Biochemist: The target is a cytotoxin from Selenomonadales: MPKISRSDKFIKELRKLVGKGVLTIEQVEKFLRLIEENPRHPSLRIKKIQGTADIFEASVNMSVRVSFQYIKPDTVYLRNIGEHDMTLKRP

The starting antibody Fv, with heavy (HC) and light (LC) chains each numbered sequentially, is: VH: QVQLVESGGVVVQPGGSLRLSCAASGFTFSSYIMHWVRQAPGKGLEWVSLITRNGSYKHYSDSVKGRFTISRDNSKNSLYLQMNSLRTEDTALYYCAKDTVLDPTGIPGLAWGQGTLVTVSS VL: QSVLTQPPSASGTPGQRVTISCSGSSAKIRLNGVNWYQHLPGTAPKLLIYSANQRASGVPDRFSGSKSGTSASLAISGLQSEDEADYYCAAPFDLLVDVFGGGTKLTVL

Here is the predicted structure of the unmutated complex.
């Protein structure tokens, strides 16, 4: 199972989104469990971000996305979190 | 100019209940995450609970989960903490705090009130 | 109870420089996000330093913060008698909450 690491930007933006009421911590915890245990779950909608070599996007809920990288040997690095258009602009 | 005034702290017996209030002024209360933080006598600060600006999400420390309920009334600029099944270890000065992460500057941190003292004692 | 470790006390004489450390053993602690609060008993805690090394508005430049390795530090240069207070570090822990250090009681001799 992968180790999950988080950027400081990810933590700051997550707190803002929770504060706005567009995201709950329970939704993030479910997302983290899926990434660890069932990364092929259809709700994640994992896809590569165009224009990047190794940055991917996954869905947390209907409007919120996470950008991430796989880091050898066993780490998923969560880079940014935001409402859909913002993660595409600043992966 | 942020002002947060806590009230309702009294002496109660173990197993009792108590509701704390916090009156907010000097900012748009409904736009901010609010927190409760406590300090037991001779101890450090302990985060207790938060509530999102519209009240849709609430979070609690493990030490109070299931016993305490945070709430807010944005029309009254007020934050509340309902404390049930009180224990002697809940004795503390309770602070209301504004989370500054949603300030226009984005400076992370807390802006605090003066605190209200809760004593849980036989 | 505290996941951030501070010395329980510190002291200095007027004009000296003192430092207060704040260290965390958990990988979940985000030391780049460390805040420092000054607490005079009977008053509200006051933010001094945010994001490890940024002074809050109105805080004198004799207060400074830094981070090295697994610890953060608050430094007070030109120590004054009014600096006698409790000092707390706080840092983001995992996702949503901050955790606090146990506090350091600073005595000005």
């Amino acid at each position: 199972m992968p180790k999950i690491s988080r950027s400081d930007k990810f933590i700051k933006e997550l707190r803002k989104l929770v504060g706005k009421g567009v995201l709950t911590i329970e939704q993030v915890e479910k997302f983290l469990r899926l990434i660890e245990e069932n990364p092929r779950h259809p709700s994640l909608r994992i896809k590569k971000i165009q224009g990047t070599a190794d940055i991917f996007e996954a869905s947390v809920n209907m409007s919120v996305r996470v950008s991430f990288q796989y880091i050898k040997p066993d780490t998923v690095y969560l880079r940014n979190i935001g409402e859909h258009d913002m993660t595409l602009k600043r992966p | 100019q942020v002002q947060l005034v806590e009230s309702g702290g009294v002496v109660v017996q173990p197993g009792g209940s108590l509701r704390l209030s916090c009156a907010a002024s000097g900012f748009t209360f409904s736009s901010y995450i609010m927190h409760w933080v406590r300090q037991a006598p001779g101890k450090g600060l302990e985060w207790v609970s938060l509530i999102t600006r519209n009240g849709s999400y609430k979070h609690y420390s493990d030490s109070v989960k299931g016993r305490f309920t945070i709430s807010r009334d944005n029309s009254k600029n007020s934050l509340y903490l309902q404390m049930n099944s009180l224990r002697t270890e809940d004795t503390a000065l309770y602070y209301c705090a504004k989370d500054t992460v949603l300030d226009p500057t984005g400076i992370p941190g807390l802006a605090w009130g003066q605190g209200t003292l809760v004593t849980v004692s036989s | 109870q505290s996941v951030l470790t501070q010395p329980p006390s510190a002291s200095g004489t007027p004009g000296q420089r003192v430092t207060i450390s704040c260290s965390g053993s958990s990988a979940k602690i985000r030391l780049n996000g460390v805040n420092w609060y000054q607490h005079l008993p009977g008053t509200a805690p006051k933010l001094l330093i945010y994001s490890a090394n940024q002074r809050a508005s109105g805080v004198p430049d004799r207060f400074s913060g830094s981070k090295s390795g697994t610890s953060a530090s608050l430094a007070i240069s030109g120590l004054q008698s009014e600096d006698e207070a409790d000092y707390y570090c706080a840092a983001p822990f995992d996702l949503l909450v901050d955790v606090f250090g146990g506090g350091t009681k600073l005595t000005v001799l």

Structural biologist: Every structure and effect on binding here comes from computation, not from experiment.

Biochemist: True or false: changing HC histidine 59 to proline leaves binding about equal.

Structural biologist: False; predicted binding is worse. His59, in CDR-H2, has no steady target contact, yet the variant cannot be placed reliably. Proline may distort the supporting backbone. The starting design remains the parent.

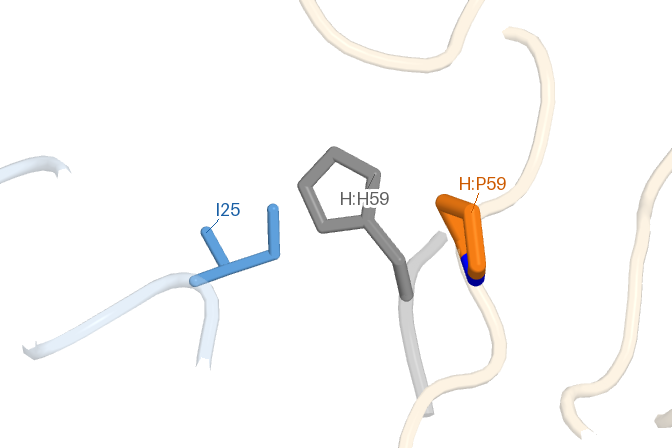
HC histidine 59 to proline near target Ile25, with the old side chain gray, the new one orange and target residues blue. In every panel, a dashed line is a polar contact in that particular model; only those that persist from model to model count as bonds in the text.

Biochemist: Is LC leucine 96 to tyrosine a downgrade?

Structural biologist: Yes, a predicted downgrade. Leu96, in CDR-L3, nestles against target Arg15, Val18 and Ile25, whereas the variant finds no convincing position. The larger, rigid ring probably fits that patch poorly.

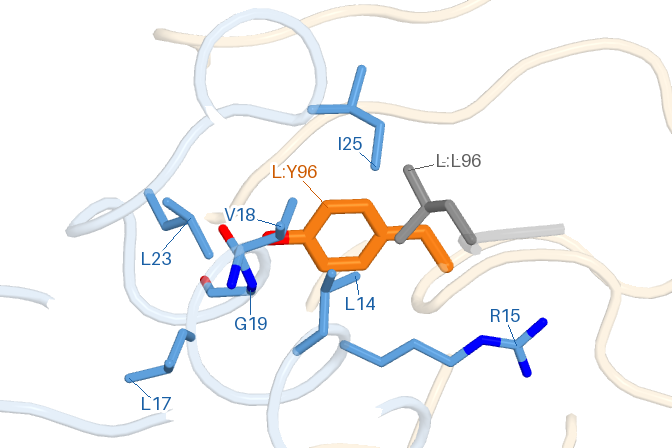
LC leucine 96 to tyrosine, overlaid on the parent's pose, with target residues including Arg15, Val18 and Ile25.

Biochemist: Would LC asparagine 32 to lysine, together with LC glycine 33 to leucine, strengthen, weaken or preserve binding?

Structural biologist: Strengthen it, by this estimate. In CDR-L1, position 32 trades a hydrogen bond to target Asp8 for packing against it. Leu33 reaches target Asp8, Ile11 and Lys12, where glycine made no lasting contact. Covering more of the helix may help, though neither edit can be credited alone. Both carry forward.

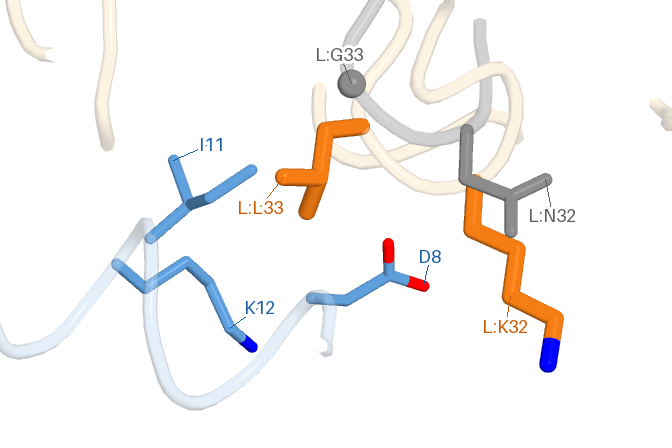
LC asparagine 32 to lysine and glycine 33 to leucine, with target Asp8, Ile11 and Lys12.

Biochemist: Say we change HC proline 108 to glutamine. Gain, loss or no real change?

Structural biologist: A predicted gain. Pro108, in CDR-H3, has no stable contact, while glutamine rests against target Lys12 and hydrogen-bonds to its backbone. Its amide offers a donor that proline lacks, which plausibly explains the benefit. This becomes the parent.

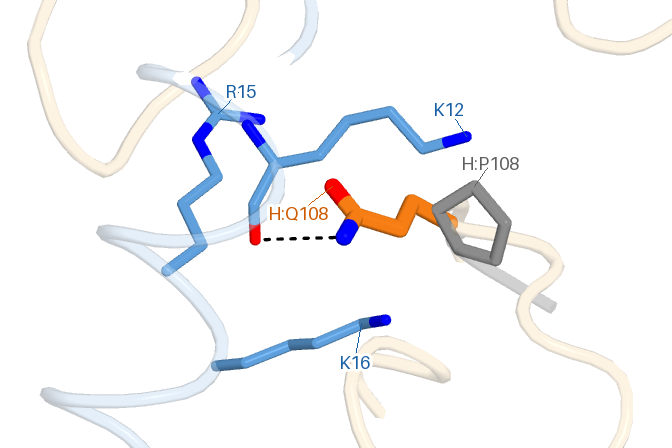
HC proline 108 to glutamine, with target Lys12, Arg15 and Lys16.

Biochemist: Is binding lower or higher after HC glycine 106 to isoleucine plus LC valine 97 to glycine?

Structural biologist: Much lower, as modelled. In the parent, Gly106 in CDR-H3 has no consistent contact, and Val97 in CDR-L3 only grazes target Arg15. The variant has no dependable placement. Crowding one loop or loosening the other could be responsible.

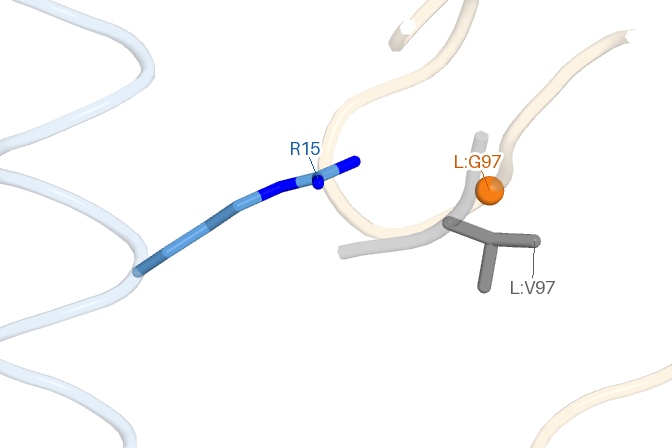
LC valine 97 to glycine, with target Arg15.

Biochemist: What happens with HC arginine 53 to tyrosine?

Structural biologist: Binding is expected to deteriorate. Arg53, in CDR-H2, lies against target Lys20 and hydrogen-bonds to its backbone; tyrosine leans on target Gly21 instead. HC Gln108 also loses its hydrogen bond, and the new packing apparently cannot repay those losses.

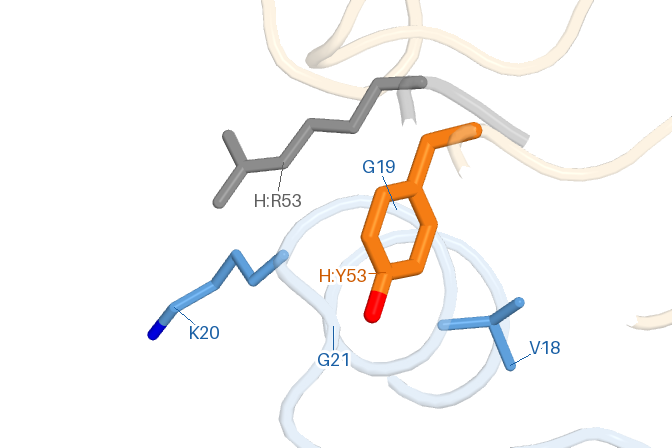
HC arginine 53 to tyrosine, with target Val18, Gly19, Lys20 and Gly21.

Biochemist: True or false: the LC proline 92 to valine variant binds about as well as the parent.

Structural biologist: False; it is predicted to bind far worse. Pro92, in CDR-L3, sits against target Ile11 and Arg15, and with valine the binding arrangement becomes uncertain. The ring may both fit the helix and hold the loop in shape.

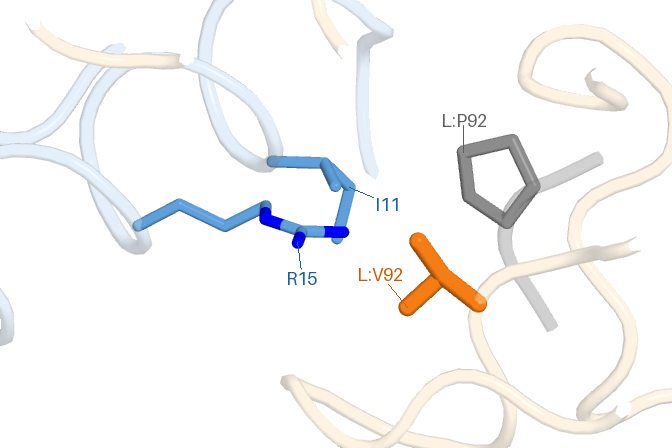
LC proline 92 to valine, with target Ile11 and Arg15.

Biochemist: Should LC arginine 30 to asparagine count as a downgrade?

Structural biologist: Yes, by prediction. Arg30, in CDR-L1, forms a salt bridge with target Asp8 and a hydrogen bond to the backbone of target Arg6. Asparagine, probably too short and lacking the charge, merely packs against target Ile11. Elsewhere, HC Val101 leaves target Lys16, and HC Gln108 and LC Asp94 lose their hydrogen bonds.

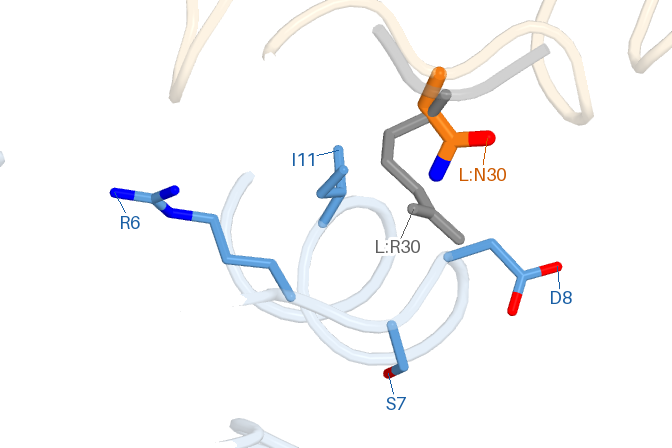
LC arginine 30 to asparagine, with target Arg6, Ser7, Asp8 and Ile11.

Biochemist: What is your best estimate for HC glycine 106 to leucine alone?

Structural biologist: It greatly weakens predicted binding. Although Gly106 has no steady hold on the target, leucine leaves the complex without a trustworthy pose. CDR-H3 may need glycine's small size or backbone freedom, which would also fit the earlier isoleucine variant.

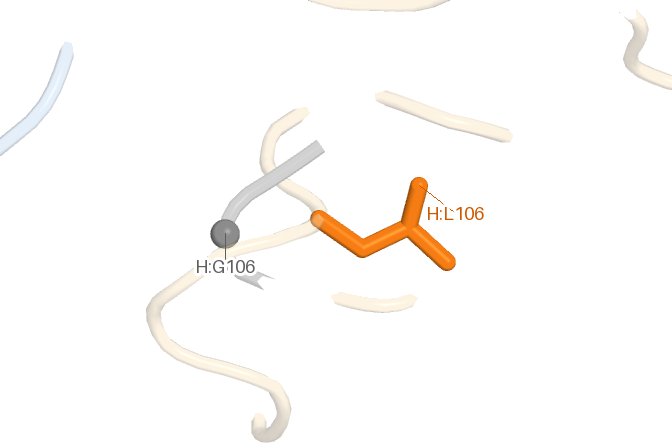
HC glycine 106 to leucine, with no target residue close enough to draw.

Biochemist: Suppose we change LC aspartate 94 to glutamate. Gain, loss or neither?

Structural biologist: A large computed loss. The backbone of Asp94, in CDR-L3, hydrogen-bonds to target Arg15. Glutamate keeps no regular contact, and the HC Gln108 hydrogen bond goes too. Since the charge is unchanged, the extra length may be disturbing the loop.

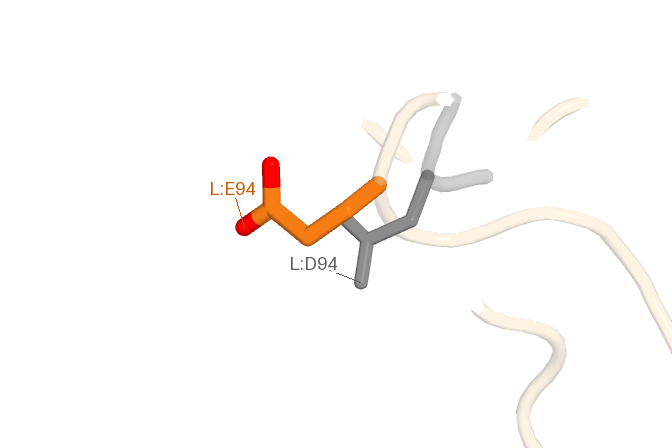
LC aspartate 94 to glutamate, with no target residue near enough to show.

Biochemist: Is binding lower or higher after LC leucine 95 to phenylalanine?

Structural biologist: Far lower, in the prediction. Leu95, in CDR-L3, contacts target Arg6, Leu14, Ile25 and Val28. Phenylalanine exchanges Arg6 for target Leu32 and keeps the backbone hydrogen bond to target Arg15, though LC Asp94 loses its own. HC Tyr57 and His59 actually gain contacts, so contacts alone don't explain the drop. The ring may strain the fit between the helices.

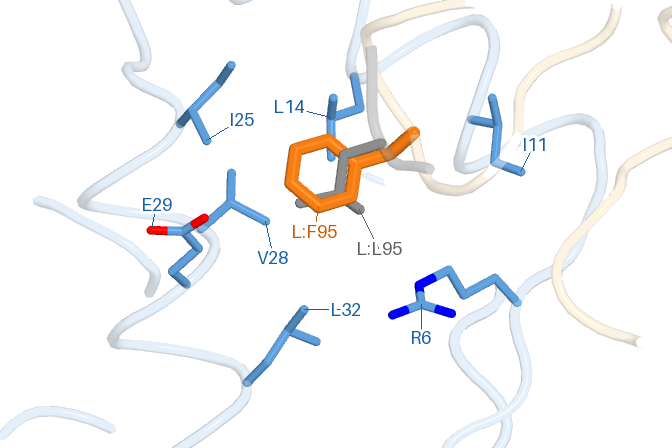
LC leucine 95 to phenylalanine, with target residues including Arg6, Leu14, Ile25, Val28 and Leu32.

Biochemist: What happens when the binder carries LC serine 51 to threonine?

Structural biologist: Modelled binding deteriorates. Either residue at this CDR-L2 position only brushes target Lys12, but HC Gln108 loses its hydrogen bond to that lysine's backbone. The added methyl group may therefore act indirectly.

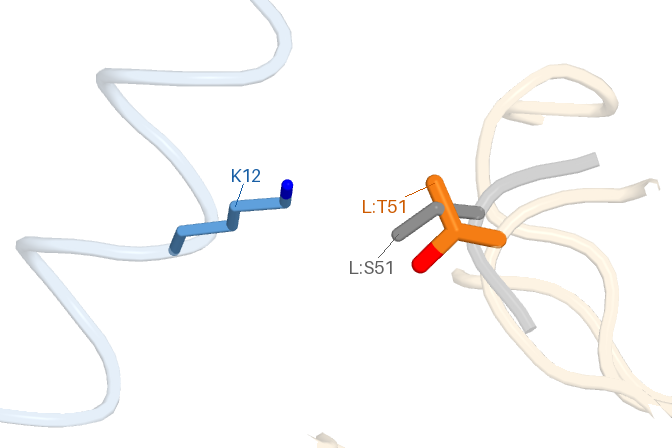
LC serine 51 to threonine, with target Lys12.

Biochemist: True or false: HC isoleucine 33 to glutamine leaves binding about the same.

Structural biologist: False; predicted binding is better, making this the parent. Ile33, in CDR-H1, packs against target Gly19, while glutamine just skims Val18 and Gly19. LC Leu95 and Leu96 lose packing with target Val28 and Arg15, respectively. A polar residue may suit this spot, but the contacts don't explain the gain.

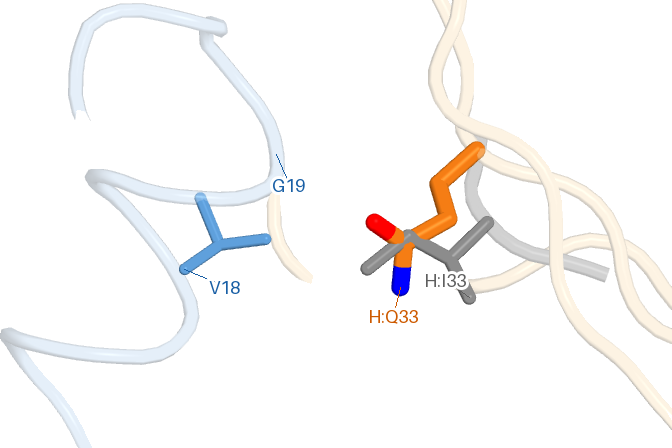
HC isoleucine 33 to glutamine, with target Val18 and Gly19.

Biochemist: Would HC threonine 52 to isoleucine be a downgrade?

Structural biologist: No, a predicted upgrade, and it is kept. Thr52, in CDR-H2, scarcely reaches target Val18; isoleucine settles onto Val18 and Gly19, a surface that likely suits a larger nonpolar group. HC Tyr57 shifts from target Ile25 to Thr24 and gains a hydrogen bond to target Glu26. One possible cost is that LC Lys28 now lies near target Arg6, also positive.

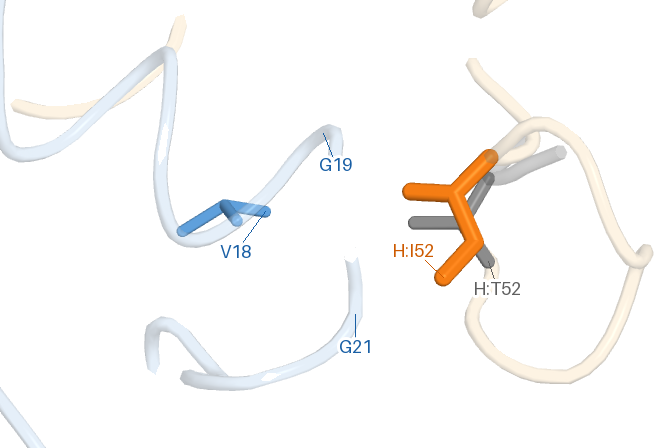
HC threonine 52 to isoleucine, with target Val18, Gly19 and Gly21.

Biochemist: Does HC arginine 53 to tyrosine, now with LC phenylalanine 93 to aspartate, strengthen, weaken or preserve binding?

Structural biologist: It roughly preserves predicted binding, so the parent stays. Arg53 now only grazes target Gly19 and Lys20, while tyrosine packs against Lys20. Position 93, in CDR-L3, has no steady contact either way. LC Arg30 and Leu33 gain packing with target Ile11 and the like charges separate, but HC Leu102 leaves target Lys20 and LC Asp94 loses its hydrogen bond. Tyrosine may cost less here because Arg53 has no hydrogen bond left to lose, though the paired edits prevent a firm conclusion.

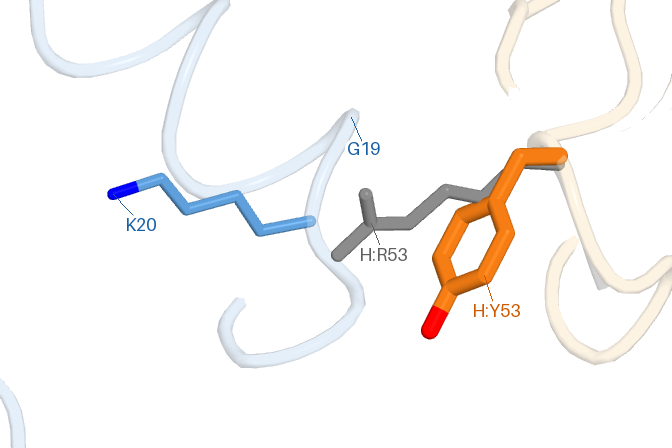
HC arginine 53 to tyrosine, with target Gly19 and Lys20.

Biochemist: Which design is best overall?

Structural biologist: The one carrying LC Lys32 and Leu33 with HC Gln33, Ile52 and Gln108. It is predicted to bind far better than the start, with moderate confidence in its interface: VH: QVQLVESGGVVVQPGGSLRLSCAASGFTFSSYQMHWVRQAPGKGLEWVSLIIRNGSYKHYSDSVKGRFTISRDNSKNSLYLQMNSLRTEDTALYYCAKDTVLDPTGIQGLAWGQGTLVTVSS VL: QSVLTQPPSASGTPGQRVTISCSGSSAKIRLKLVNWYQHLPGTAPKLLIYSANQRASGVPDRFSGSKSGTSASLAISGLQSEDEADYYCAAPFDLLVDVFGGGTKLTVL

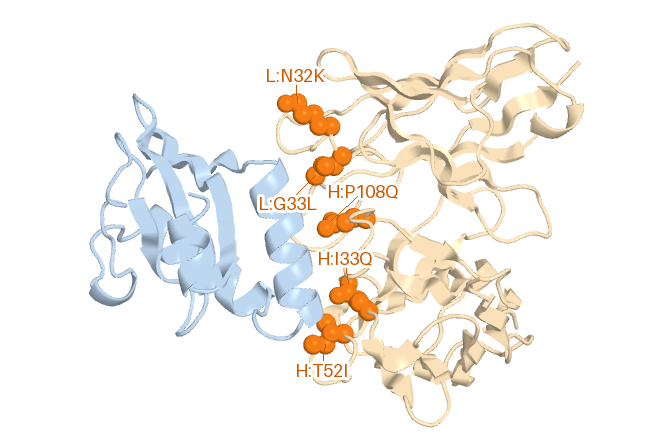
The final complex, with the target pale blue, the binder pale orange and side chains that differ from the start as orange spheres.

Biochemist: What does this target want from a binder?

Structural biologist: The predictions favor an undisturbed CDR-L3 around target Arg15, with backbone hydrogen bonds from LC residues 94 to 97, a salt bridge from LC Asp98, rigid LC Pro92, and aliphatic LC Leu95 and Leu96 on the neighboring hydrophobic patch. Near target Asp8, they favor long, positive LC Arg30 and the LC Lys32 and Leu33 pair.

On the HC, they favor a hydrogen-bonding side chain at 108 for the backbone of target Lys12, nonpolar isoleucine at 52 for target Val18 and Gly19, and glutamine over isoleucine at 33. HC Tyr57, Val101 and Leu102 complete the contact surface.

They disfavor aromatic rings at LC 95 and 96, bulk at HC 106 and proline at HC 59. Even one extra carbon at LC 51 or 94 carries a predicted cost.